A tyrosine stands out from a helix in the middle of this binding site, offering an aromatic ring to lean against and a hydroxyl for hydrogen bonding. It belongs to the target, a bacterial ATP-binding protein, and facing it is a 64-residue minibinder with two helices. All structures here come from modelling, and every effect on binding is a prediction from those models rather than a measurement.

Target sequence: MLNFKKKISLTSLDEEQNIISKKISELKPVKGFSQFVLYAISELFANINEHSKAKNAFIELKIDKEKCLIKISDDGKGLRKSYNQNKIYPKDDFSAIEFALSGLSTKNFRERGFGLYSVKKLALALGGEMVIESGKAKATIQKENIKFNHLKKDIKGLSITLKTNVREINFYKHME

Starting binder: SEERARVRAEAILTAEQIVHHAKILKRLLDAGLGDKENRESIPAIAKQIIEASEALIDYLRALQ

The two are predicted to dock like this:
Amino acid sequence: MLNFKKKISLTSLDEEQNIISKKISELKPVKGFSQFVLYAISELFANINEHSKAKNAFIELKIDKEKCLIKISDDGKGLRKSYNQNKIYPKDDFSAIEFALSGLSTKNFRERGFGLYSVKKLALALGGEMVIESGKAKATIQKENIKFNHLKKDIKGLSITLKTNVREINFYKHME
Amino acid sequence: SEERARVRAEAILTAEQIVHHAKILKRLLDAGLGDKENRESIPAIAKQIIEASEALIDYLRALQ
């Protein structure tokens, strides 16, 4: 069982990812699940490091025998402004989320992972959901459906929440 | 091998992203080029389609 919450300076992201990796491998979860968690954290931290101009990231991990929660957020510019910096102009925060879910990047394709697209695919394969919040927009992704809602209070930065079941996963098969 | 499985998975993800990027580009074009933001976004999105296509070719060559 893992349950922790931490504010991380962007200058410490790599060091903290190593610490988190050790904690996850000590859990000895079902086959392939630790690989999913590490992959998701790596992609989400890379997203913050590459796009947000944040000073801090925030991570919450709750993993027991049956359920996993991963929440990663930052205090940066959010998706829409990040796209604008790469001359991509979504009409609103909802469109910015749609662009991110398609895998459209705010930087060169070769220097990024597969971003939120691959993390979404894996979370859904685990019977879970993904929630994305940026600016005025919230998207909840479950069972191949996306539901959009307006946030009553704008958020700064980007917030990603994954809720999954803890179960065996063939990591590469489910990414296909 | 495990490395081949990874390269194959990444190739498929890349191909799917090309399709999604192209669908976004088509929506912007269907909305018309009178909108400045749509017009200005098209070159950047097209560039990403080209780069993803080049990466896909690299993945396919690695699979032989």

That tyrosine is the target's Y117. The binder's first helix runs past it, from the target's Y172 and E176 at one end to F99 at the other. The second helix lies against the target's loops around I88, Y89 and L104. Every edit is to the binder, and each design is made from and compared with the working design, the best so far.

The first design carries I45M, and predicted affinity falls sharply. In the second helix, I45 rests against the target's I88 and L104; with methionine, the complex cannot be modelled reliably. Both side chains are hydrophobic, which suggests that the compact, branched shape of isoleucine matters too.

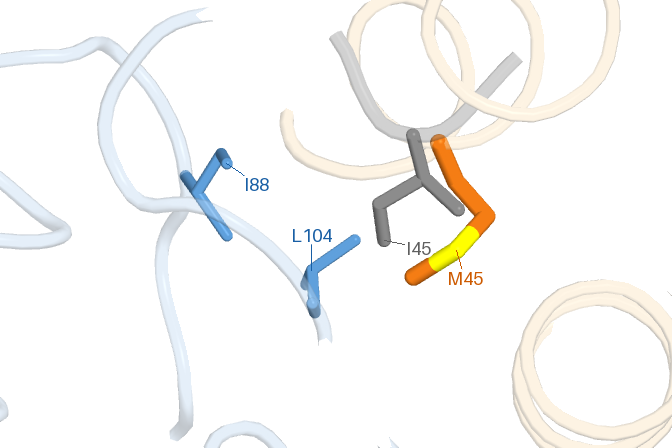
I45M beside the target's I88 and L104, with the old side chain in gray, the new one in orange and target residues in blue. In every panel, a dashed line is a polar contact in that particular model; the text follows the consensus of the predictions, so the two can differ.

With I12K and R27N, both in the first helix, computed binding goes down. Lysine touches the target's E176 as isoleucine did, but forms no salt bridge with it. Asparagine, short and neutral, gives up R27's salt bridge to the target's E98, and the binder's E37 also loses its bridge to the target's K91. The lost charge pairs are a plausible cause, though the edits cannot be separated.

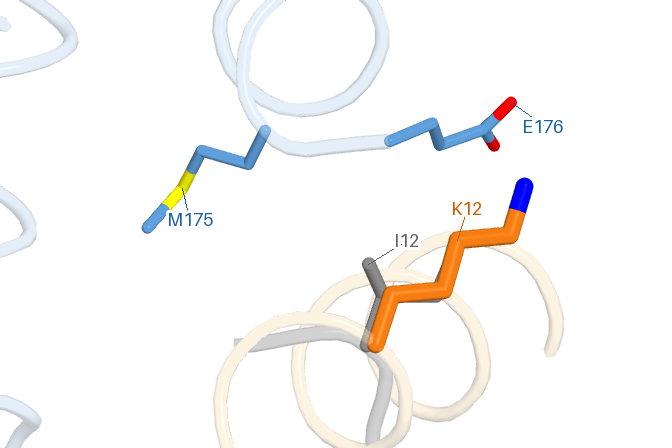
I12K with the target's M175 and E176.

The edit I24G leaves predicted affinity far lower. I24, in the first helix, lies against the target's F99, and without its side chain no dependable binding arrangement emerges. Glycine probably both uncovers the aromatic ring and loosens the helix.

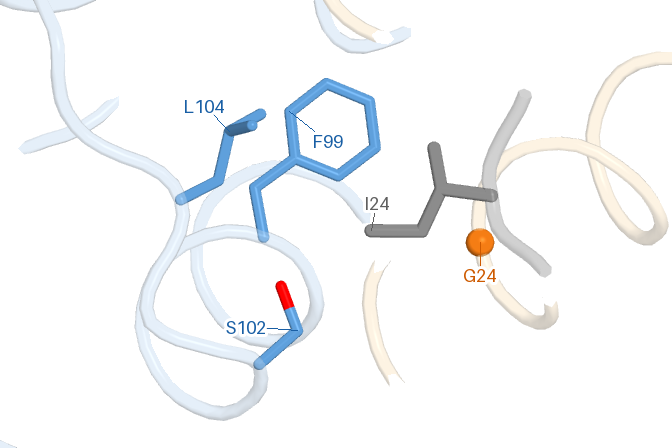
I24G with the target's F99, S102 and L104.

Next comes E16D, and predicted affinity falls. The binder's E16 touches the target's Y117, hydrogen-bonds to it and forms a salt bridge with K121. Aspartate keeps all of this, although the distant bridge from binder E37 to target K91 disappears. The local contacts do not explain the drop; perhaps the shorter acid reaches its partners less comfortably or suits the helix less well.

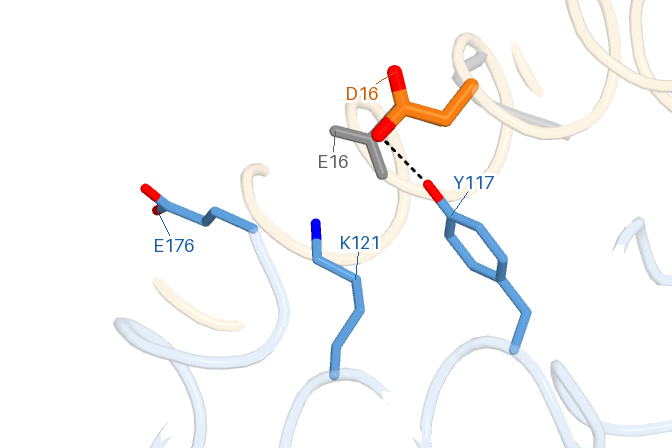
E16D with the target's Y117, K121 and E176.

When I12Y and A44V are made together, computed binding goes up. Tyrosine stays against the target's E176 and valine, in the second helix, against I88. The binder's R8 settles closer to E176, while its L13 loses touch with the target's K121 and its E37 loses the K91 bridge. Larger side chains may cover the same partners more fully, but neither edit can be credited alone. Both enter the working design.

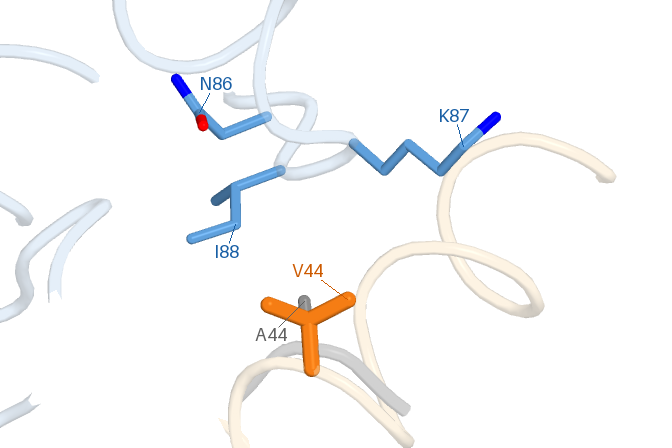
A44V with the target's N86, K87 and I88.

Predicted affinity for the pair E2V and A9M is lower. Both positions, early in the first helix, face the target's Y172 and still do after the edits. Methionine also reaches the target's F171 and M175, and the binder's V44 picks up the target's K87. The added contacts leave the decline unexplained, though crowding at position 9 or the lost charge at position 2 could contribute.

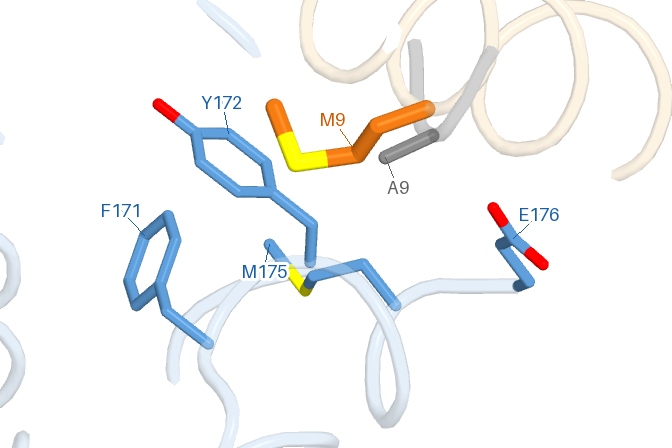
A9M with the target's F171, Y172, M175 and E176.

Combining R6Q with L13E sends computed binding down steeply. Glutamine keeps arginine's contact with the target's Y172. L13 nestles among the target's F114, Y117, S118 and M175, whereas glutamate touches Y117 and hydrogen-bonds to S118, abandoning F114 and M175. The binder's A9 and E10 lose their aromatic partners, and its H20 loses a hydrogen bond to Y117, although its Q48 gains the target's N108. A charge in this largely hydrophobic hollow is the likely culprit, but L13E is not tested alone.

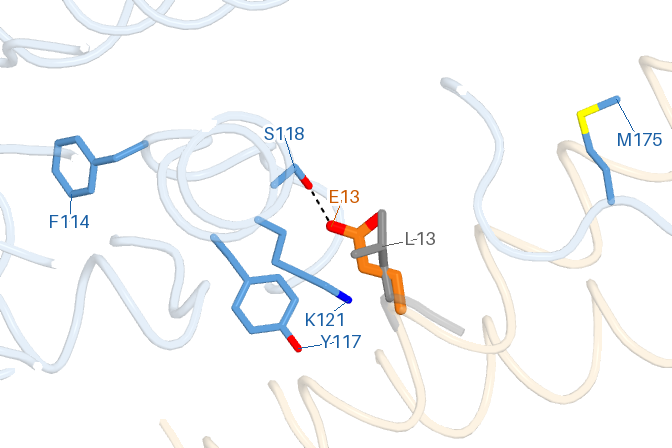
L13E with the target's F114, Y117, S118, K121 and M175.

After E37D, predicted affinity is essentially unchanged. Either acid, near the start of the second helix, leans on the target's Y89. Elsewhere, binder V44 gains target K87 and binder H21 eases away from target S102. This position seems to tolerate a shorter side chain, but the working design keeps E37.

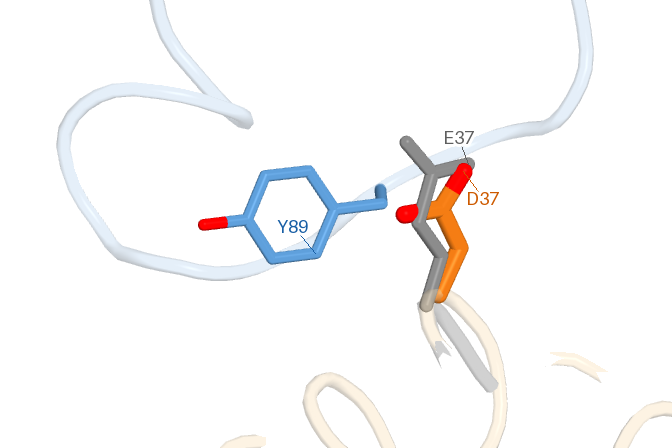
E37D with the target's Y89.

The next design has Q48Y, and its predicted affinity is lower. Q48, in the second helix, touches the target's L104 and S105 and hydrogen-bonds to the S105 backbone. Tyrosine keeps these and extends to T106 and K107, bonding to their backbones too. Meanwhile the binder's H21 loses its contact and backbone hydrogen bond with the target's S102. The bulky ring may gain its new partners at the expense of the fit nearby.

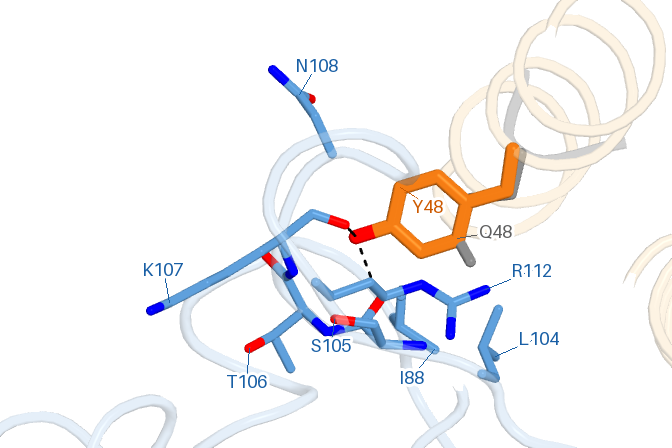
Q48Y with the target's I88, L104, the stretch from S105 to N108, and R112.

With E10A and L13M, computed binding holds about steady. Alanine still touches the target's F114, and methionine retains leucine's partners, F114, Y117, S118 and M175. The binder's H20 loses its hydrogen bond to Y117 with no apparent net cost. Set beside the design containing L13E, this suggests that position 13 needs hydrophobic bulk more than one exact shape. Neither edit is kept.

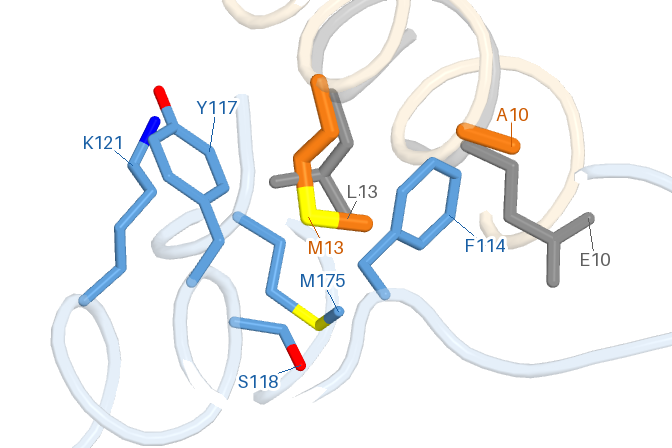
L13M and E10A with the target's F114, Y117, S118, K121 and M175.

Returning to position 45 with I45E, predicted affinity falls a long way. The working design's I45 sits against the target's L104, and the glutamate variant yields no trustworthy complex. Burying a charge beside leucine should be costly, and since methionine also fared badly, the position appears to need both shape and hydrophobicity.

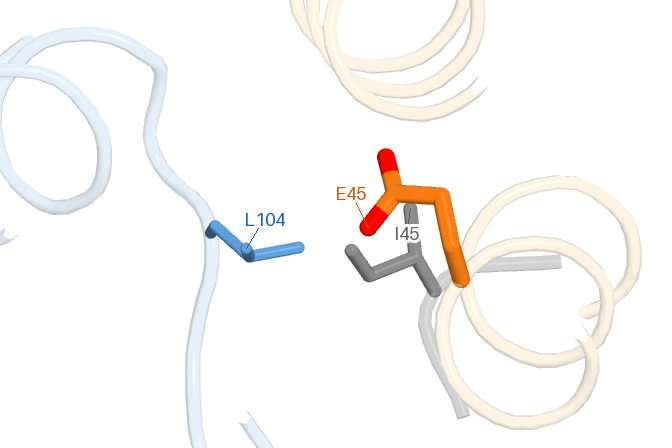
I45E beside the target's L104, with the variant laid onto the earlier design's pose.

Computed binding with Y59Q goes down. Late in the second helix, Y59 only grazes the target's F114, as does glutamine, and the binder's V44 gains the target's K87. These contacts offer little explanation. The ring might help brace the binder's own helices.

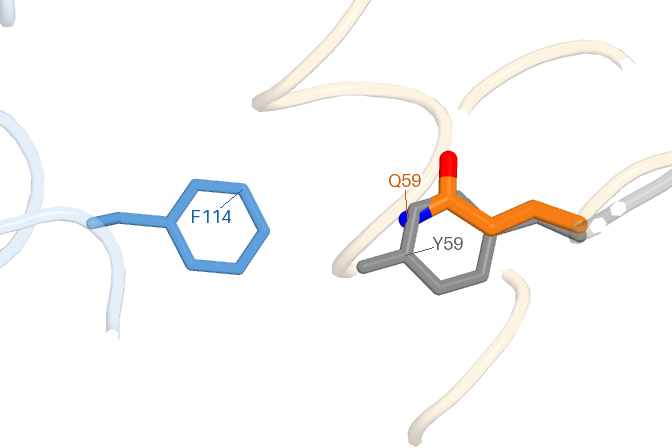
Y59Q with the target's F114.

For T14L, in the first helix, predicted affinity falls. Threonine only brushes the target's F114, while leucine makes full contact with it. Leucine against phenylalanine is normally agreeable chemistry, so the contact does not account for the result; the extra bulk may be hard to accommodate.

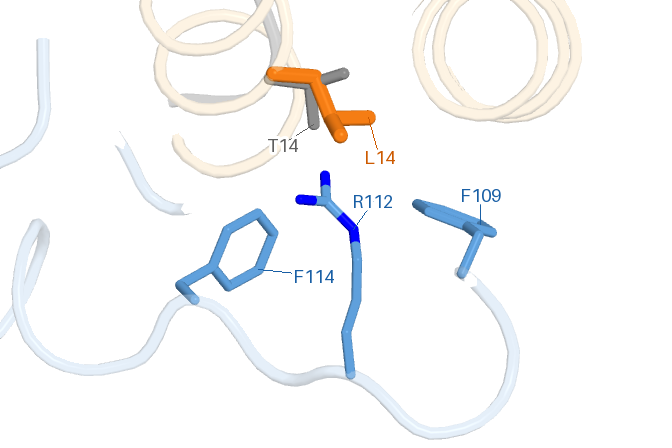
T14L with the target's F109, R112 and F114.

Pairing S41K with E54R in the second helix makes predicted affinity much lower. The small S41 hydrogen-bonds to the backbone of the target's Y89, while E54 has no lasting partner on the target. The variant cannot be placed with any certainty. Lysine may be too long for a spot so near the target's backbone, and both edits add positive charge facing loops rich in lysine and arginine, but their shares are unknown.

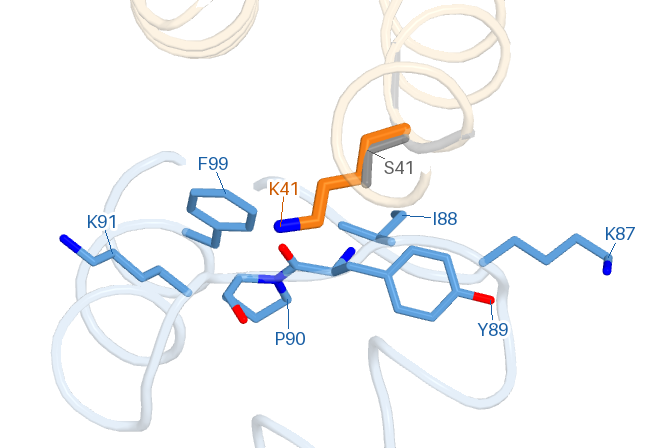
S41K with the target's K87 to K91 and F99, with the variant laid onto the earlier design's pose.

With Q17M, predicted affinity rises. In the working design, Q17 of the first helix only skims the target's S102, G103, F109, F114 and Y117. Methionine settles against G103, F114 and Y117, and the binder's E51 gains contact with the target's N108. A flexible, nonpolar side chain probably suits this aromatic surrounding better than an amide with no steady hydrogen bond. M17 joins the working design.

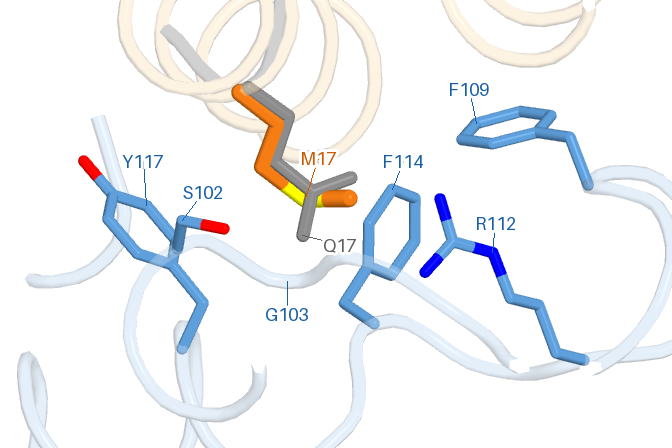
Q17M with the target's S102, G103, F109, R112, F114 and Y117.

One helical turn along, H21F raises predicted affinity. Histidine touches the target's S102, G103 and L104 and hydrogen-bonds to the backbones of S102 and L104. Phenylalanine gives up those bonds and the S102 contact, keeps G103 and L104, and reaches F109. The binder's K47 gains a hydrogen bond to the target's N108, while its Q48 lies less closely against S105. Hydrophobic contact here appears to be worth more than hydrogen bonds that must compete with water. The edit is kept.

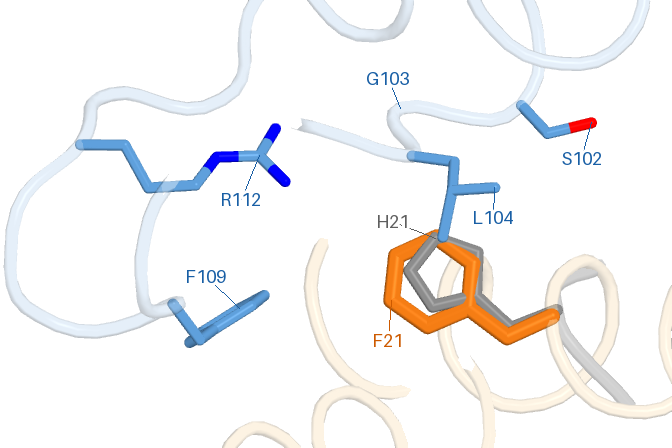
H21F with the target's S102, G103, L104, F109 and R112.

The best design overall thus carries I12Y, A44V, Q17M and H21F. Its interface is modelled with confidence, and its predicted affinity is far higher than that of the starting binder.

Final binder: SEERARVRAEAYLTAEMIVHFAKILKRLLDAGLGDKENRESIPVIAKQIIEASEALIDYLRALQ

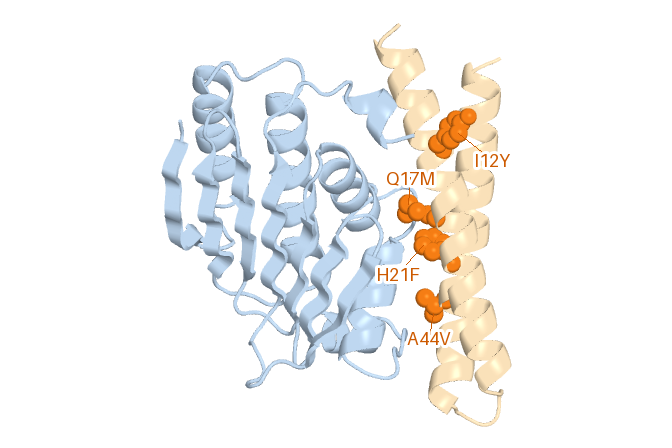
The whole final complex, with the target in pale blue, the binder in pale orange and side chains that differ from the start as orange spheres.

For this target, the predictions favor a hydrophobic face along the binder's first helix: leucine or methionine at 13 against the target's F114, Y117 and M175, methionine at 17 beside F114 and Y117, phenylalanine at 21 against L104 and F109, and isoleucine at 24 over F99. On the second helix, they favor the branched I45 against the target's L104. The binder's Y12 and V44 are favored as a pair.

Around this core, the predictions favor keeping the binder's E16 for the target's Y117 and K121, Q48 for the S105 backbone, and the lightly engaged T14 and Y59. The binder's R27, paired with the target's E98, and S41, bonded to the Y89 backbone, also look worth keeping, though each is changed only alongside another edit. They disfavor charge at binder position 45 and probably 13, glycine at 24, and extra bulk at 14, 48 and possibly 9 and 41, where even a side chain that touches more of the target can come with lower predicted affinity.